The target was an AsnC family transcriptional regulator.

Target sequence: MTETIDATDWAILTELQRDGRVPLTELARRVNLSASATTERVKRLEASGVITGYRAEVDLGKVGYPVLAVVRLRYPGSRHEPLHRLLAERREILECLRTTGDDCYTLKVAAAPMEHLEEVVDQLARFGSTTTSVVYRRTLPARGPAGPPAVRPAAPPNATGGGGPRGRR

Starting minibinder sequence: SRLIWRRVAVRSVGDLRTELWESERDDSGRPIGQRLDVYEGNSHWDFVAVGEEDEFDFLRDYIRYFYRKFERRRREAAR

Every structure and every effect on binding was computed from a prediction of the interface, and none was measured.

The first candidate, Trp45Thr with Phe66Trp, was predicted to be strongly affinity-lowering, leaving the starting design as the incumbent. On the binder's fourth strand, Trp45 had rested against target Met114, Leu117, Glu118, Val121 and Thr132, while helical Phe66 touched the same methionine. The mutant could not be placed reliably. Threonine was probably too small for this largely nonpolar patch, although added bulk at position 66 may also have interfered.

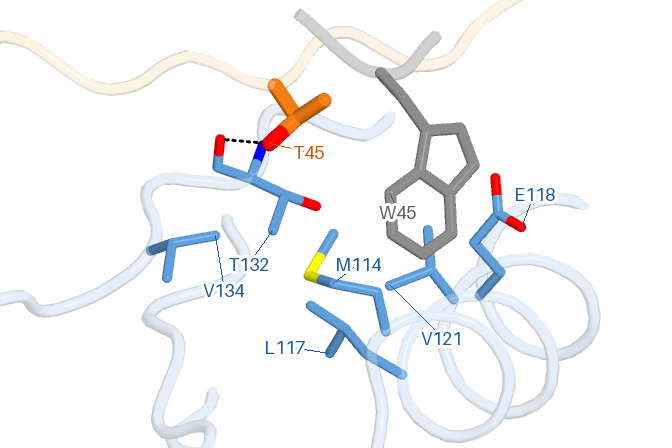
Trp45Thr, with the old side chain in gray, the new in orange, and target residues including Met114, Leu117 and Val121 in blue. Only one of the repeated predictions is pictured each time, with dashes for its possible hydrogen bonds; the text counts only contacts that most of the models share.

After Glu55Asp and Lys69His, both in its helix, the binder showed a large loss in predicted affinity. Asp55 kept the salt bridge to target Arg137 but no longer lay against Tyr136, and binder Asp54 lost its own bridge. His69, likely uncharged, met target Glu118 with a hydrogen bond and packing where lysine had formed an ion pair.

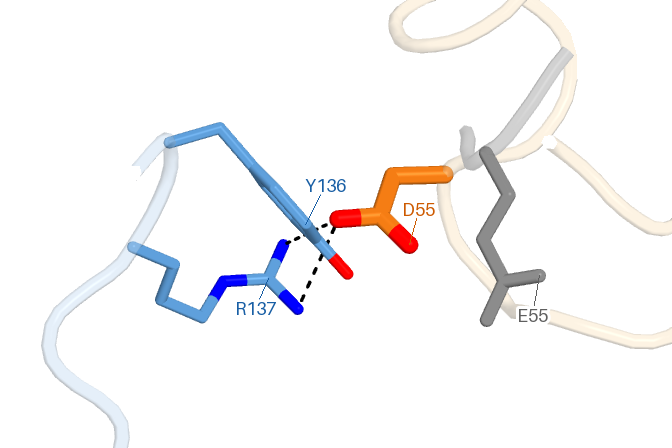
Glu55Asp beside target Tyr136 and Arg137, with the old binder superimposed on the new pose.

Following Asp46Glu and Phe58Lys, the target was predicted to be bound better than by the incumbent, and both mutations were carried forward. On the fourth strand, Glu46 preserved the hydrogen bonds to target Thr132 and Ser133, and its longer side chain added packing against Thr131 and Ser133. Helical Lys58 leaned on target Tyr136 as phenylalanine had. The added packing offered a plausible explanation, though neither mutation was tested alone.

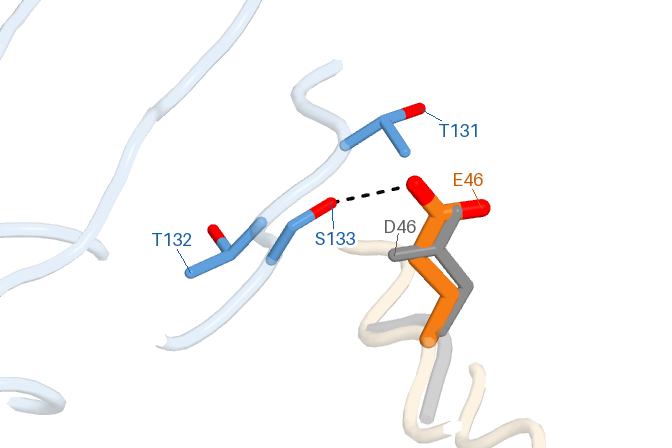
Asp46Glu with target Thr131, Thr132 and Ser133.

The candidate with Asn42Ser and Phe66Leu was computed to be strongly affinity-lowering. In the loop before the fourth strand, Ser42 still hydrogen-bonded to the target backbone, but Leu66 lacked phenylalanine's steady contact with target Met114. Binder Phe47 also parted from target Val134. Thinner hydrophobic cover may have outweighed a new salt bridge from binder Arg73 to target Glu118.

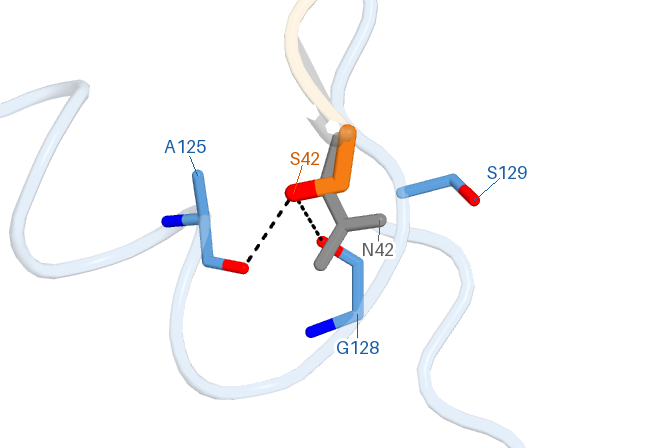
Asn42Ser near target Ala125, Gly128 and Ser129.

After Glu40Leu and Asn42Gln, the binder's modelled affinity fell below the incumbent's. Leu40, on the third strand, removed a negative charge from beside target Glu118 but scarcely reached that residue. Gln42 kept the main-chain bond to target Thr130 while losing asparagine's contacts with Ala125 and Gly128, suggesting that the longer amide fitted poorly.

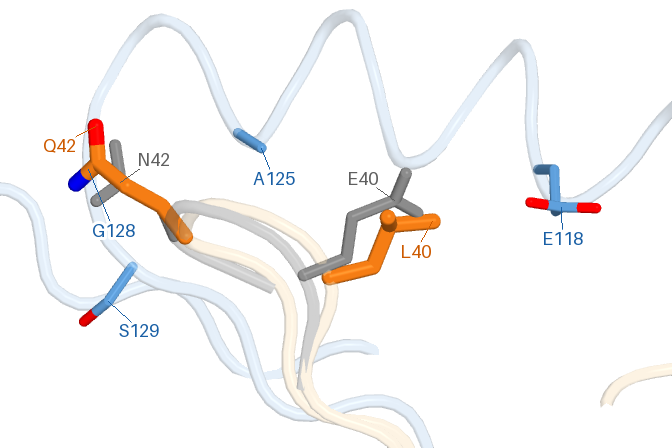
Asn42Gln and Glu40Leu with target Glu118, Ala125 and Gly128.

Following His44Leu and Glu55Asn, the target was expected to be bound less well. Leu44 reproduced histidine's strand pairing with target Thr130 and Thr132 and its contact with Thr131. Neutral Asn55, however, gave up the salt bridge to target Arg137, as did binder Asp54, making lost charge pairing the likelier cause.

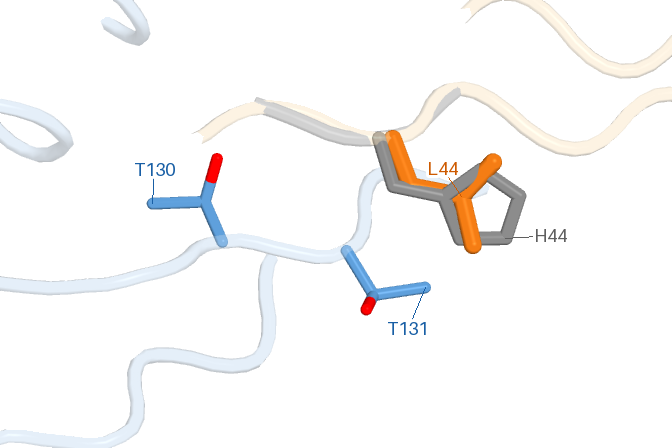
His44Leu beside target Thr130 and Thr131.

The pairing of His44Lys with Glu46Val was predicted to be affinity-lowering. Lys44 made the same contacts as histidine. Val46 retained the backbone bond to target Thr132 but lost the packing on Thr131 and Ser133 and the hydrogen bond to the latter. Valine generally suits strands, yet here it seemed to lack the necessary reach and polarity.

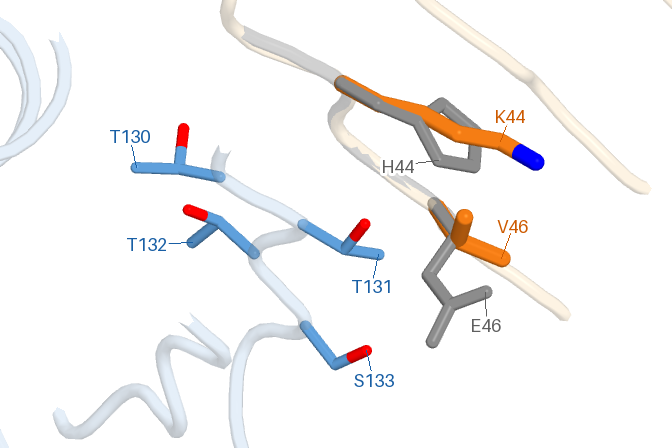
Glu46Val and His44Lys along target Thr130 to Ser133.

After Val48Thr and Tyr62Leu, the binder showed roughly the same computed affinity as the incumbent, which stayed in place. On the fourth strand, Thr48 bonded to target Tyr136 through its backbone, just as valine had. Helical Leu62 kept tyrosine's contact with target Met114 but not with Val134, a loss apparently tolerated in this combination.

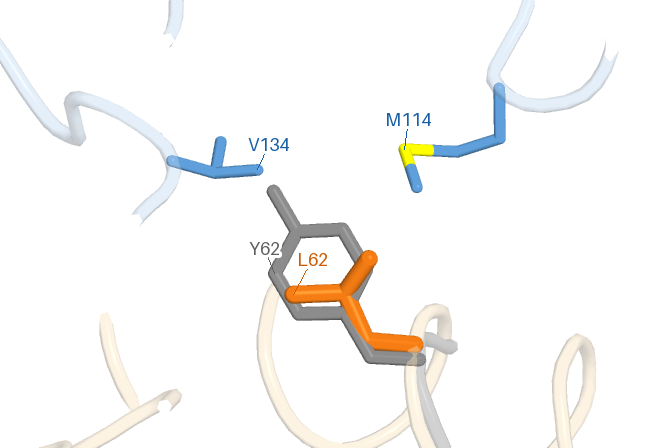
Tyr62Leu with target Met114 and Val134.

Following Ser43Arg and Val48Thr, the target was predicted to be bound more tightly, and this candidate became the incumbent. Ser43, on the fourth strand, had hydrogen-bonded to target Thr130. Arginine instead reached the target's helix, lying across Val121 and Ala125 and forming a salt bridge with Asp122. Since Thr48 merely preserved a backbone bond, the long, positively charged side chain was the more plausible contributor, although it was not tested alone.

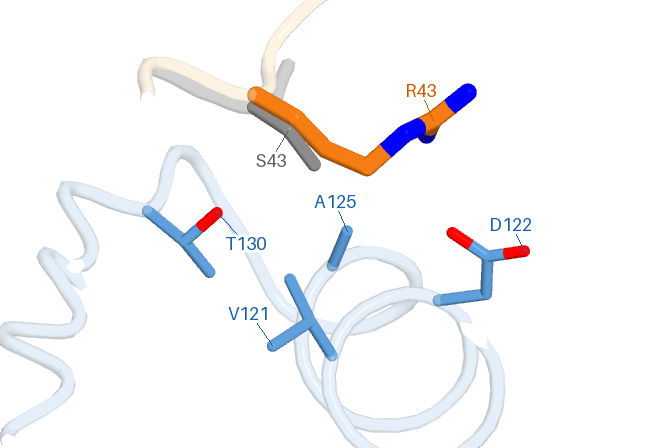
Ser43Arg among target Val121, Asp122, Ala125 and Thr130.

The candidate bearing Asp54Glu and Lys58Trp was modelled as affinity-lowering. Both helical positions kept their target partners, with Glu54 bridging to Arg137 and Trp58 resting on Tyr136. Binder Glu55 ceased to pack against that arginine, but the contacts otherwise did little to explain the decline.

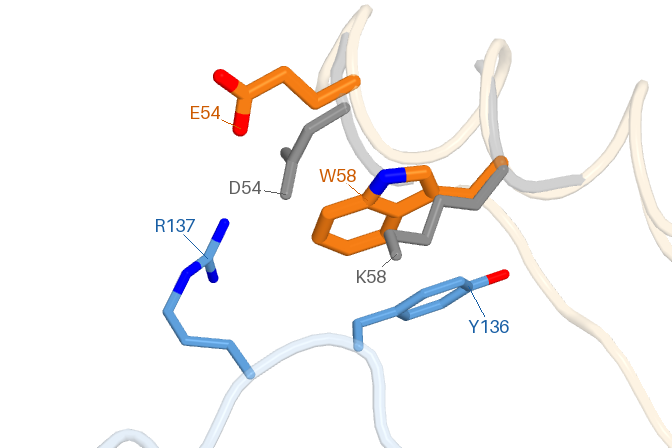
Lys58Trp and Asp54Glu beside target Tyr136 and Arg137.

After Asn42Asp and Glu55Pro, the binder suffered a large drop in predicted affinity. Asp42, lacking asparagine's side-chain hydrogen-bond donor, lost the bonds to the backbone of target Ala125 and Gly128. Pro55 still touched target Tyr136 but could not form the salt bridge with Arg137. Either loss could have mattered, and proline may also have disturbed the binder's helix.

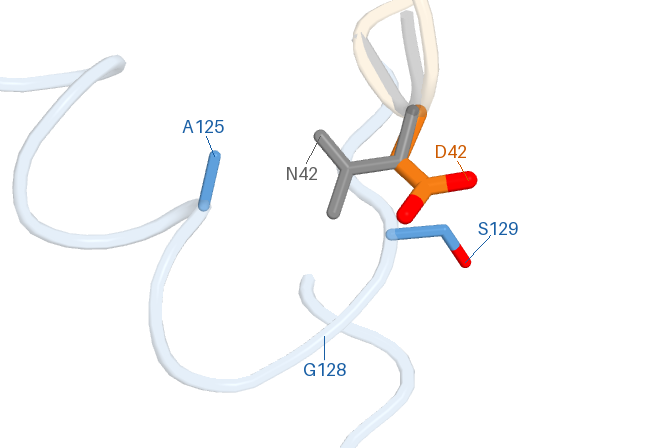
Asn42Asp with target Ala125, Gly128 and Ser129.

Following Glu52Arg and Glu55Arg, the target was expected to be bound far more weakly. Glu52, in the loop before the binder's helix, had only grazed target Arg137, whereas Glu55 had engaged both it and Tyr136. Neither new arginine found a lasting partner, consistent with repulsion from the target's positive charge.

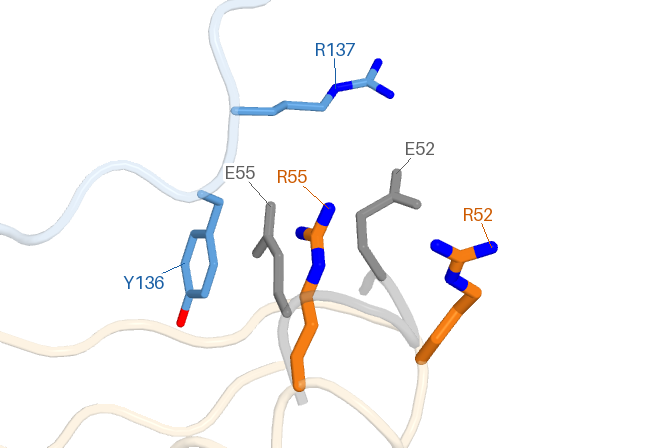
Glu55Arg and Glu52Arg with target Tyr136 and Arg137.

The combination of Glu55Asp and Tyr62Trp was predicted to be affinity-preserving, and it was not adopted. Asp55 held the salt bridge to target Arg137 and this time also touched Tyr136. Trp62 reached target Met114 and Val134, where the incumbent's tyrosine met only the valine. The earlier large loss involving Glu55Asp may therefore have owed more to Lys69His, unless tryptophan or the intervening mutations compensated here.

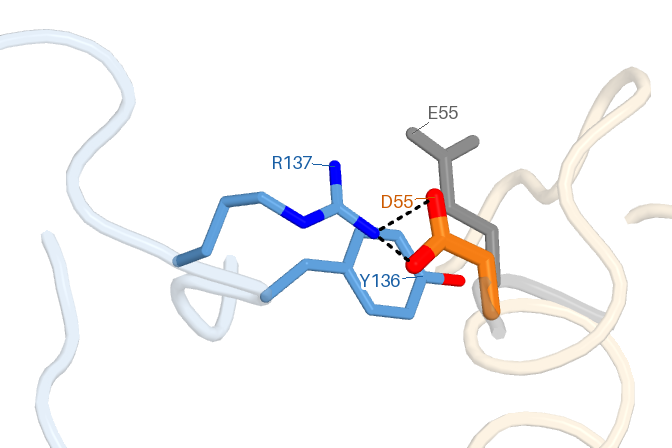
Glu55Asp next to target Tyr136 and Arg137.

After Phe47Ser and Glu55Leu, the binder lost computed affinity relative to the incumbent. On the fourth strand, Ser47 surrendered phenylalanine's contact with target Val134 and only brushed Tyr136. Leu55 packed against that tyrosine but offered target Arg137 no charge. Binder Glu52 picked up a bridge to the arginine, apparently without making good these losses.

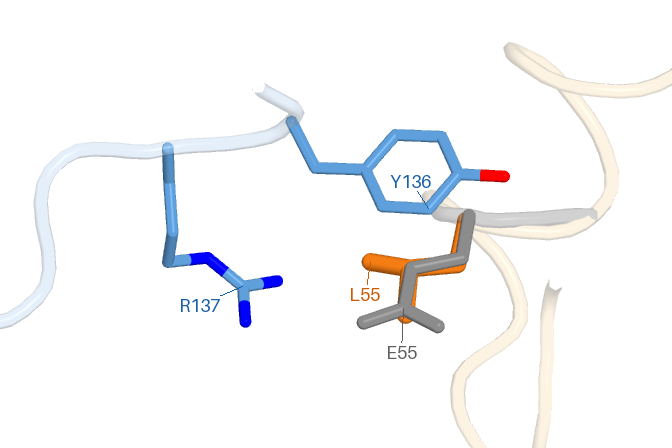
Glu55Leu beside target Tyr136 and Arg137.

Following Asn42Tyr and Lys69Arg, the target was predicted to be bound worse than by the incumbent. Arg69 conserved the salt bridge to target Glu118, while Tyr42 forfeited the hydrogen bonds to the backbone of target Ala125 and Gly128. This again suggested that the binder's loop was best served by a compact amide.

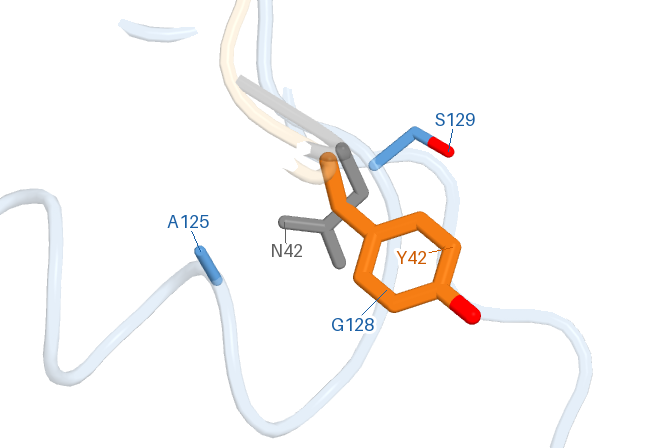
Asn42Tyr near target Ala125, Gly128 and Ser129.

The candidate with Arg43Lys and Glu52Asp was computed to be affinity-enhancing, and both mutations were kept. Lys43 matched arginine's contacts with target Val121, Asp122 and Ala125. Asp52 formed a salt bridge with target Arg137, which glutamate had hardly reached, while binder Asp54 released its own. The new bridge may have been better placed, but this exchange did not clearly account for the gain.

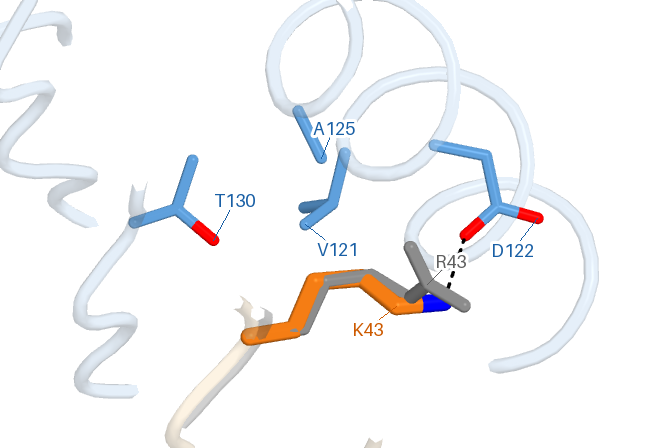
Arg43Lys with target Val121, Asp122 and Ala125.

After Glu55Lys and Tyr65His, the binder showed a steep loss in modelled affinity. Lys55 stayed against target Tyr136 but put a positive charge beside Arg137, where glutamate had formed an ion pair. Farther along the helix, His65 retained the contacts with target Met114 and Glu115 and the hydrogen bond to Glu118, losing only the packing on the latter. Charge reversal seemed the greater disturbance.

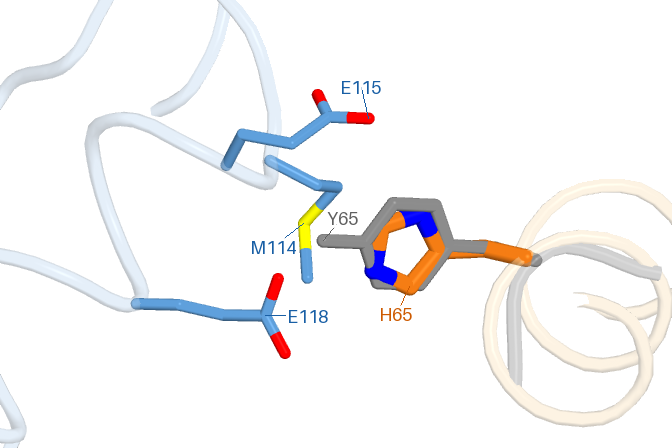
Tyr65His among target Met114, Glu115 and Glu118.

Following His44Tyr and Asp52Ser, the target was expected to be bound about as well as by the incumbent, which was retained. Tyr44 maintained the strand pairing and the contact with target Thr131, while Ser52 lost the salt bridge to target Arg137. Either that bridge was dispensable or tyrosine offset its loss in a way the contacts did not reveal.

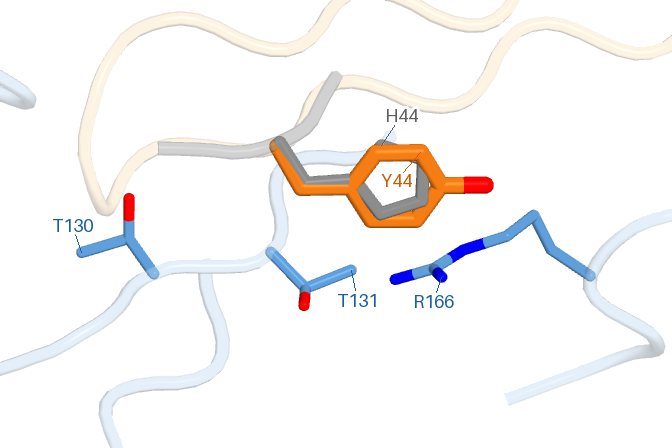
His44Tyr with target Thr130, Thr131 and Arg166, with the old binder superimposed on the new pose.

The best design overall thus carried Ser43Lys, Asp46Glu, Val48Thr, Glu52Asp and Phe58Lys, and was predicted to bind far better than the starting design. In its confidently modelled interface, Glu46 also formed a salt bridge with target Arg72, and Lys58 hydrogen-bonded to the backbone of target Tyr136.

Final minibinder sequence: SRLIWRRVAVRSVGDLRTELWESERDDSGRPIGQRLDVYEGNKHWEFTAVGDEDEFDKLRDYIRYFYRKFERRRREAAR

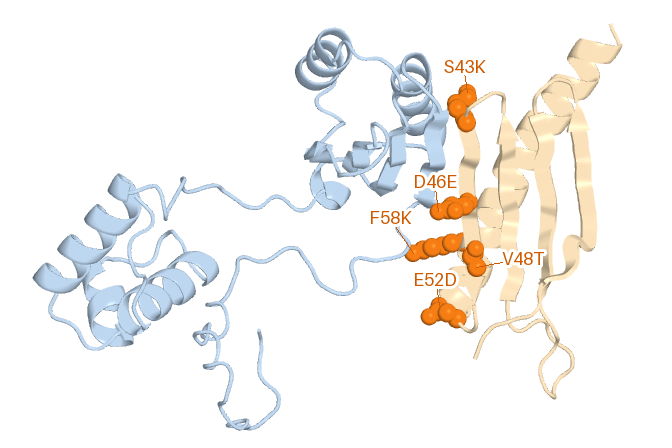
The final complex, with the target in pale blue, the binder in pale orange and side chains that differ from the start as orange spheres.

Although paired mutations left individual contributions uncertain, the predictions favored a binder strand paired with the target's backbone at Thr130 and Thr132, flanked by hydrophobic cover. Binder Trp45, Phe47, Tyr62, Tyr65 and Phe66 supplied that cover over target Met114, Leu117, Val121 and Val134. Near the paired strand, the preferred binder residues were asparagine at 42 to bond with the target backbone, a long cation at 43 for target Asp122, and glutamate at 46 for target Thr131 and Ser133. On the helix, they were an acid at 55 for target Arg137 and lysine at 69 for target Glu118. Binder positions 44, 48, 52 and 62 allowed some variation. The predictions disfavored candidates that replaced Asn42, shrank the aromatics at 45, 47, 65 or 66, or removed the negative charge at 55, with large losses whenever that charge was reversed.